# Fitting a helical minibinder to a HIRAN domain protein

A surface that mixes hydrophobic side chains, charges and exposed backbone poses a chemical problem: a binder must cover the greasy patches while compensating polar groups for the water it displaces. The site considered here, on a HIRAN domain-containing protein from Bacteroidota, was such a surface. All structures and binding effects described below were computed, and none was measured.

Target sequence: MNESILPVSPGLLALLSNAETGVIPFTQEIFLLEIDIAGTNHCKEIETVENQIVKEKMLSMKREPDNKFDEYAIAIYCEHVRVGYVPAKLNLVCSRLMDAGKLFFCRVVEKEWEMKWLRITANVYMVE

Starting binder, 86 residues in three helices: SPEIEAERERLRREAFRLYAEADRLLAEVRAGNDSREMILAFLRTYREYKVKYKRLAELSDEEGRAKIPKLEAEIRKIDEFIAELQ

Folding the sequences together gives this model.
Amino acid sequence: MNESILPVSPGLLALLSNAETGVIPFTQEIFLLEIDIAGTNHCKEIETVENQIVKEKMLSMKREPDNKFDEYAIAIYCEHVRVGYVPAKLNLVCSRLMDAGKLFFCRVVEKEWEMKWLRITANVYMVE
Amino acid sequence: SPEIEAERERLRREAFRLYAEADRLLAEVRAGNDSREMILAFLRTYREYKVKYKRLAELSDEEGRAKIPKLEAEIRKIDEFIAELQ
Repeated sequence: MNESILPVSPGLLALLSNAETGVIPFTQEIFLLEIDIAGTNHCKEIETVENQIVKEKMLSMKREPDNKFDEYAIAIYCEHVRVGYVPAKLNLVCSRLMDAGKLFFCRVVEKEWEMKWLRITANVYMVE
Repeated sequence: SPEIEAERERLRREAFRLYAEADRLLAEVRAGNDSREMILAFLRTYREYKVKYKRLAELSDEEGRAKIPKLEAEIRKIDEFIAELQ
């Protein structure tokens, strides 16, 4: 037997239901762009987490300002395993916003094996 | 400074973990698992996320620091919601 939802104030109800009003105090996920994650073929441990790379999975994004190939590099992780990078041609704005303190993540759209490498498509979000 | 950049990175990882957990908890509440304890778990996790985001903003440039008043107001509102349920 399941309990009914507790009576809650209108403000709390709006938060829990994500109602479109000016009284919601919380974060919006702002879609910025869709990417194919770069360099998945260079991630030797990607197969250890491949079964977790499913539609809508949140992947973390980590700035690599000391990356000798790209000072704007943004690494992408599934759990604790690097699965690739934001493509360098697309990373400048995201990199600058992350350095300014904005929080980022991406959500998996799909994955497909391309012969011997894994193509992962993801949507990048900024959290407000 | 390298110490500040390391702390910012630590805060990003912690904020991501907390946000992802809050997102999961909220999804459960919206799916009907909406007991008092579940709603409180969501609110407390989301509060901790906002605290970490505020710490990250404190270590940011002027534009990042400009977010602090809004984050503080959001934390106070979350505390009001938690108090409603205790």

Each step made one substitution in the incumbent, the best binder so far, and was judged against it.

## Polar contacts with the target's N-terminal region

Step 1, E84L, replaced a helix 3 glutamate that hydrogen-bonded to target Ser9. The modelled interface deteriorated. No reliable pose emerged, although leucine's inability to form that bond offered a plausible reason.

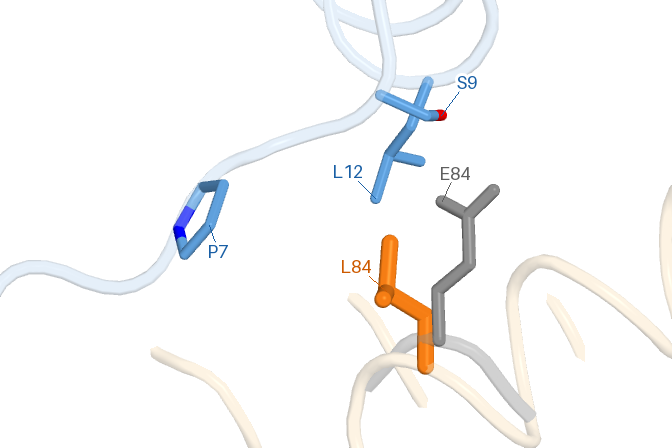
E84L with target Pro7, Ser9 and Leu12; close-ups show the old side chain in gray, the new one in orange and target residues in blue. Only one of the repeated predictions is pictured each time, with dashes for its possible hydrogen bonds; the description keeps to bonds found in a majority of the models.

Step 2, R30E, reversed the charge of a helix 1 arginine that bonded to the backbone of target Leu16 and lay against Leu16 and Asn18. It was predicted to weaken binding greatly. The complex could not be modelled with confidence, perhaps because glutamate cannot donate hydrogen bonds to backbone carbonyls as arginine can.

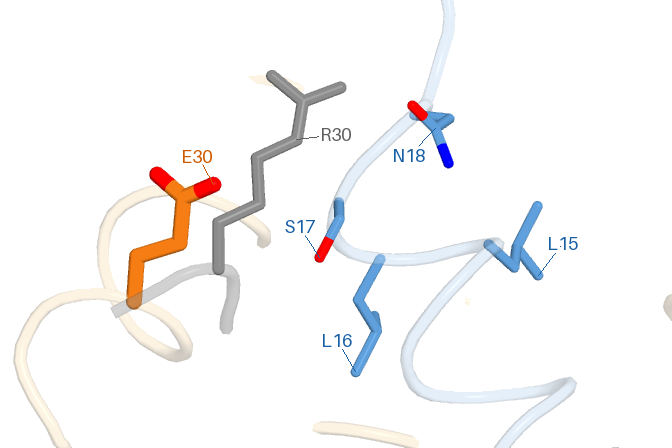
R30E with target Leu15, Leu16, Ser17 and Asn18.

## Helix 1 along the target's strands and adjoining loop

In step 3, R12Q shortened a helix 1 residue that hydrogen-bonded to the backbone of target Met98. The modelled interface improved greatly, and this design became the incumbent. Gln12 kept that bond, added one to the backbone of target Lys102 and rested against Gly101. Its amide, both donor and acceptor, probably matched this exposed backbone better.

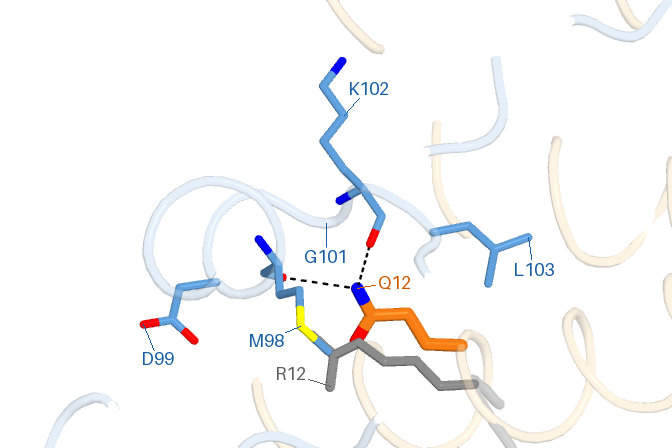
R12Q with target Met98, Gly101, Lys102 and Leu103.

Step 4, D23I, removed a helix 1 aspartate that touched target Ile24 and Met58 and formed a salt bridge with Arg107, but sat near the like-charged Glu29. The substitution was predicted to be advantageous and was carried forward. Ile23 retained the packing, while binder Arg30 gained a bond to the backbone of target Val23. Less repulsion and a better hydrophobic match apparently outweighed the lost salt bridge.

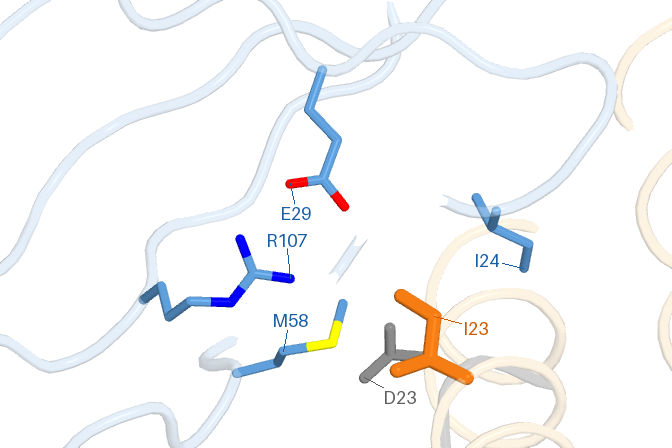
D23I with target Ile24, Glu29, Met58 and Arg107.

Step 5 made Y19N in helix 1, where tyrosine nestled among target Ile24, Thr27, Glu29, Met58, Phe105 and Val127 and hydrogen-bonded to Glu29. Predicted binding weakened sharply. Asn19 only grazed Thr27, and binder Gln12 lost its bond to target Met98. Asparagine was probably too small to fill the ring's place.

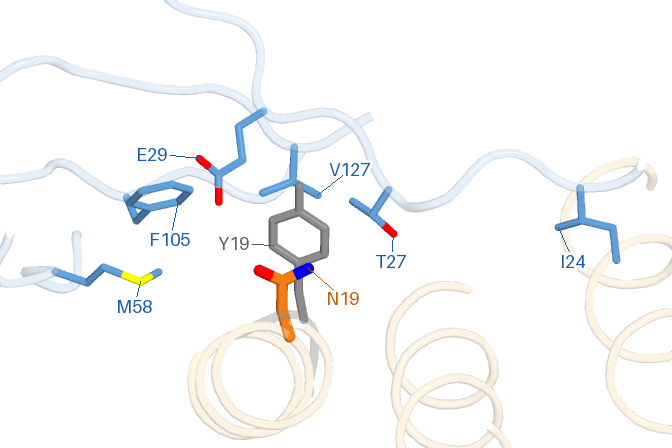
Y19N with target Ile24, Thr27, Glu29, Met58, Phe105 and Val127.

Step 6, Q12R, restored arginine in place of the glutamine bridging the backbone of target Met98 and Lys102. This was predicted to be severely damaging. Arg12 made neither bond and instead met target Thr27, suggesting that the binder had shifted on the surface.

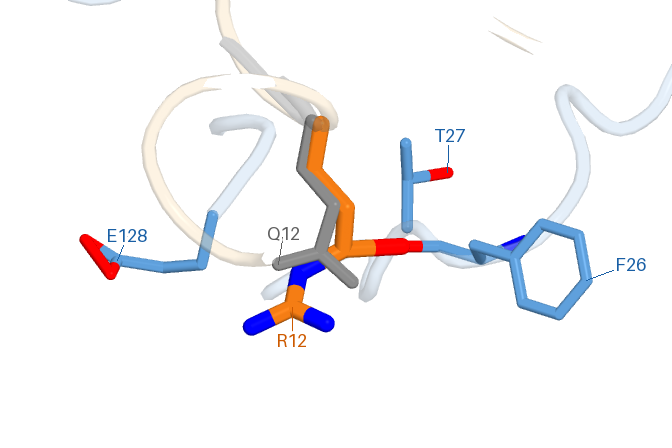
Q12R, with the old binder laid onto the new pose, beside target Phe26, Thr27 and Glu128.

Step 7, Q12M, exchanged the same bridging amide for a nonpolar chain of similar length. The modelled interface deteriorated. Met12 leaned on target Gly101 without the backbone bonds, so similar size appeared insufficient.

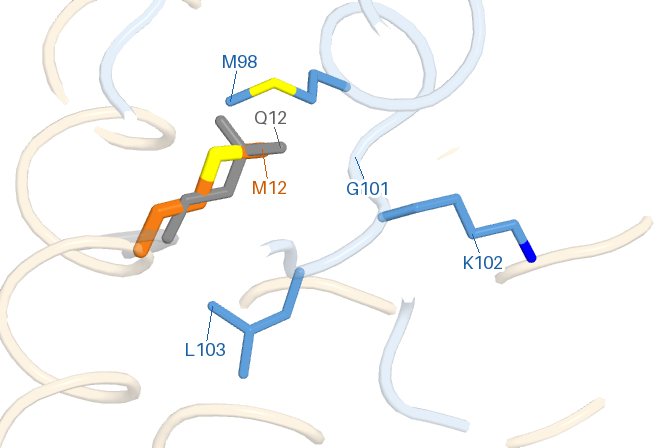
Q12M with target Met98, Gly101, Lys102 and Leu103.

## The central patch and its rim

Step 8, E84D, shortened the acid that touched target Ser9 and bonded to its side chain and backbone. It was predicted to be tolerated, and the incumbent stayed. Asp84 merely brushed target Pro7 and Ser9. Those bonds therefore seemed dispensable, and leucine's earlier penalty may instead have reflected lost charge or polarity.

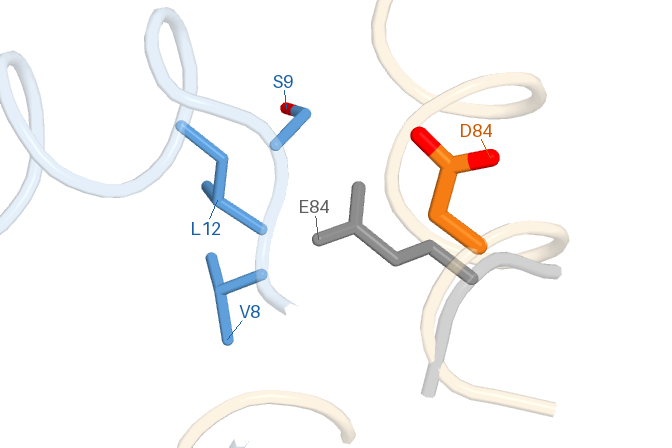
E84D with target Val8, Ser9 and Leu12.

In step 9, Y19V put a small hydrophobic residue where tyrosine covered the patch around target Met58 and Phe105 and bonded to Glu29. The modelled interface deteriorated severely. There was no trustworthy pose to inspect, but valine, like asparagine, presumably lacked the necessary reach and area.

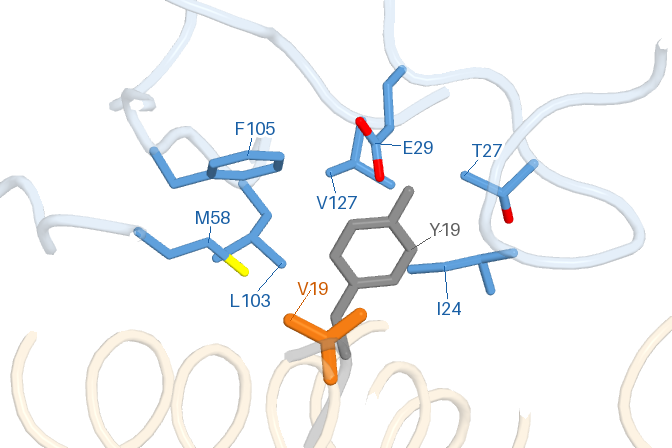
Y19V with target Ile24, Thr27, Glu29, Met58, Leu103, Phe105 and Val127.

Step 10, L56F, enlarged a helix 2 leucine that scarcely reached target Gly101. It was predicted to weaken binding greatly. Phe56 pressed against Gly101, but binder Arg8 lost its contact there and Gln12 lost its bonds to the target backbone. The ring may have crowded out more valuable interactions.

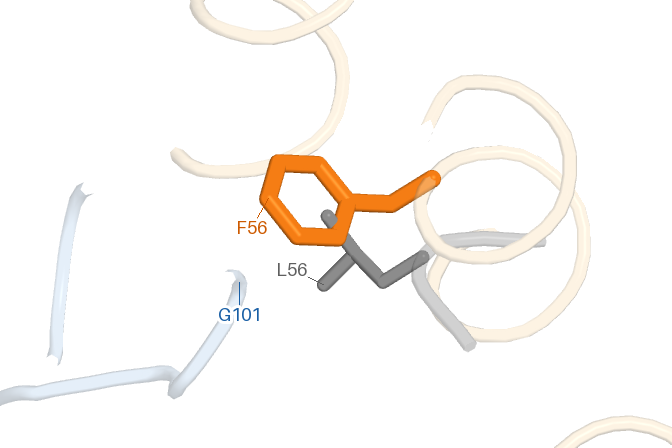
L56F with target Gly101.

Step 11, I23L, changed the branching of the side chain lying on target Ile24 and Met58. Predicted binding was essentially unchanged, so isoleucine remained. Leu23 kept the same partners, suggesting that hydrophobic character mattered more than exact shape.

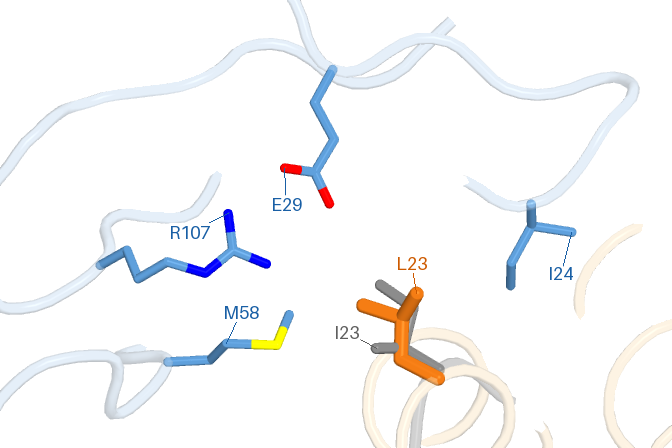
I23L with target Ile24, Glu29, Met58 and Arg107.

Step 12, K50E, reversed the charge of a helix 2 lysine that lay against target Phe26 and bonded to its backbone. The modelled interface held steady, and the substitution was not kept. Glu50 only skimmed target Thr27. New contacts elsewhere, including binder Phe42 with target Ile24, may have compensated.

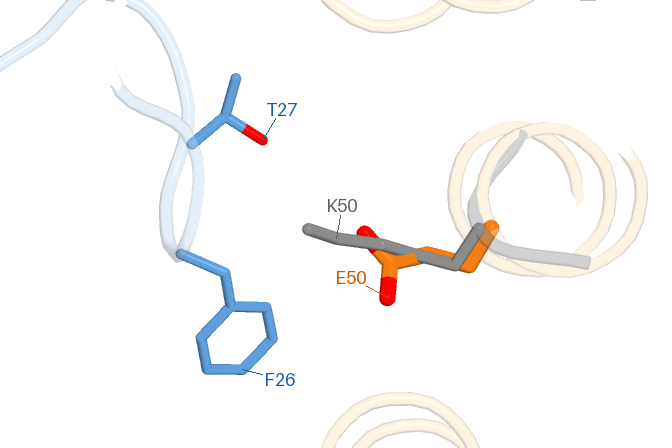
K50E with target Phe26 and Thr27.

In step 13, A22Q lengthened a helix 1 alanine in marginal contact with target Ile24. It was predicted to be tolerated without displacing the incumbent. Gln22 settled against Ile24, but binder Tyr19 lost that contact and binder Tyr46 lost a bond to target Thr27. Gains and losses seemingly cancelled.

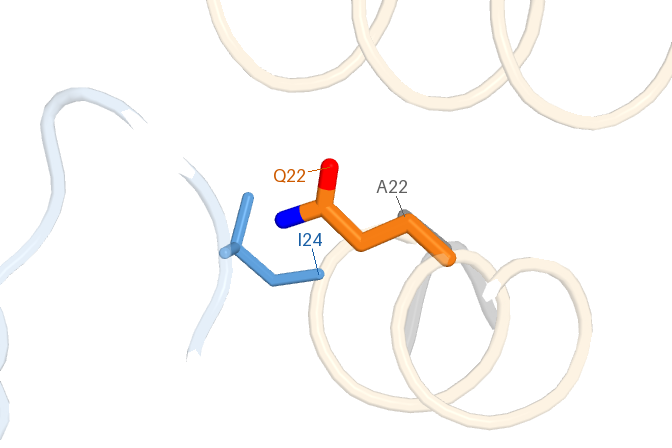
A22Q with target Ile24.

## Positions near the target's loops

Step 14, A15R, placed a long, charged side chain where a helix 1 alanine sat against target Leu103. The substitution was predicted to be damaging. Arg15 kept that contact and bonded to the backbone of target Gly101, but binder Gln12 traded its bond to target Met98 for one to Gly101. The rearrangement possibly cost more than it supplied.

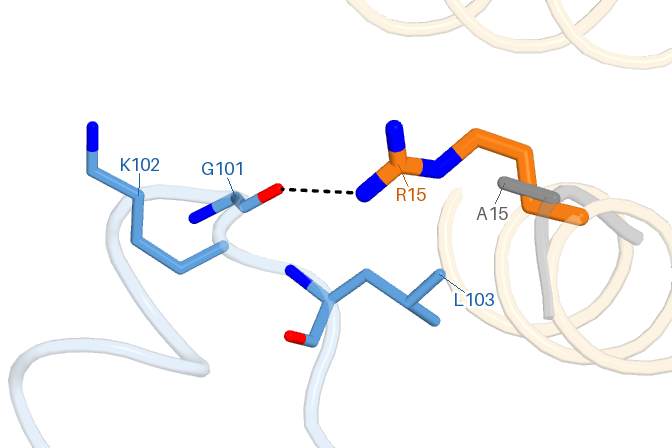
A15R with target Gly101, Lys102 and Leu103.

Step 15, R36N, replaced a helix 2 arginine that lightly touched target Leu6. Predicted binding hardly moved, and the incumbent stood. Asn36 had no persistent partner on the target, consistent with a position that contributed little.

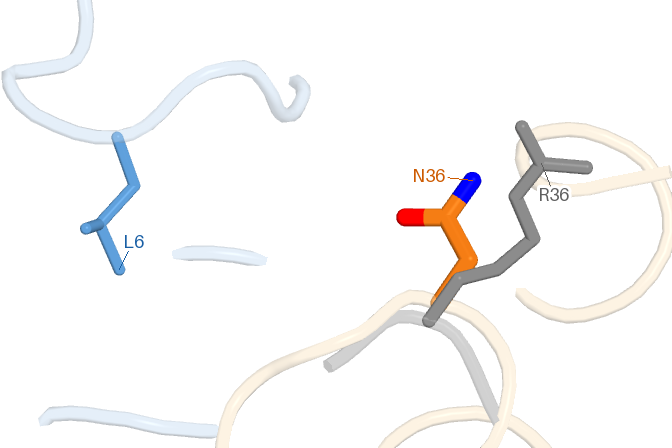
R36N with target Leu6.

Step 16, Q12F, swapped the amide bonded to the backbone of target Met98 and Lys102 for an aromatic ring. It was predicted to weaken binding. Phe12 lay across target Gly101, Lys102 and Leu103, but, as with methionine, packing apparently could not replace the hydrogen bonds.

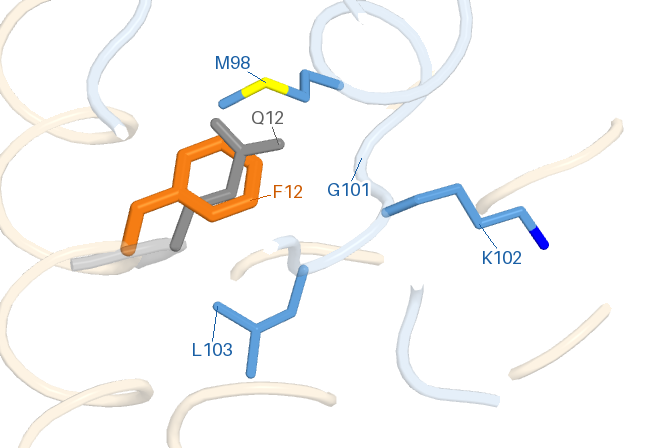
Q12F with target Met98, Gly101, Lys102 and Leu103.

Step 17, G64N, added a side chain at a helix 3 glycine that had no lasting contact with the target. It was predicted to strengthen binding and gave a new incumbent. Asn64 hydrogen-bonded to the backbone of target Ala100, and both bonded to and rested against Lys102. Binder Arg30 also gained a bond to the backbone of target Ser17. The new amide probably helped by extending the polar network around the loop already held by binder Gln12.

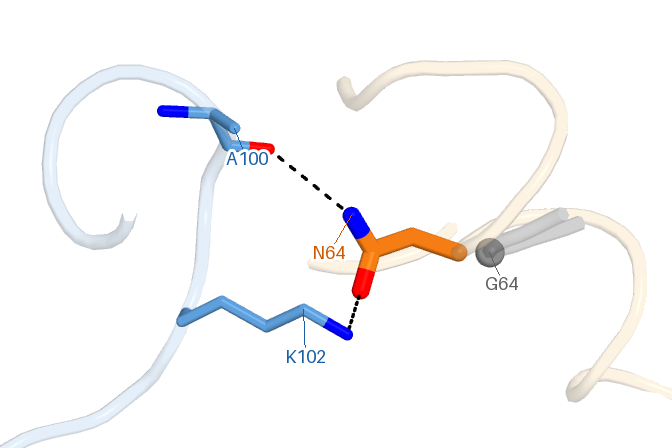
G64N with target Ala100 and Lys102.

## The interface as a whole

The best design combined R12Q, D23I and G64N. Its interface was modelled with confidence and was predicted to be far better than the starting one.

Final sequence: SPEIEAERERLQREAFRLYAEAIRLLAEVRAGNDSREMILAFLRTYREYKVKYKRLAELSDEENRAKIPKLEAEIRKIDEFIAELQ

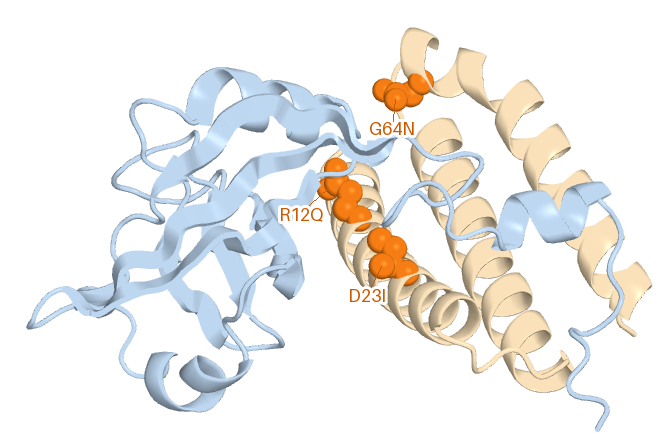
The whole final complex, with the target in pale blue, the binder in pale orange and side chains that differ from the start as orange spheres.

The predictions favored a binder anchored by a large aromatic residue, Tyr19, on the patch around target Met58 and Phe105, and by a hydrogen-bond donor, Arg30, facing the backbone near target Leu16. Neutral amides at binder positions 12 and 64 suited the target stretch from Met98 to Lys102. Binder position 23 did best with an aliphatic side chain, while position 84 accepted either acid. Binder Phe16, Phe42, Tyr46 and Phe81 supplied further packing, although their importance went untested.

The substitutions to avoid, according to the predictions, were those that shrank Tyr19, reversed the charge at position 30, put leucine at 84, placed an acid at 23 or replaced Gln12. Added bulk at binder positions 15 and 56 was also disfavored: in both cases, a new local contact came with a disturbance of the bonds between Gln12 and the target backbone.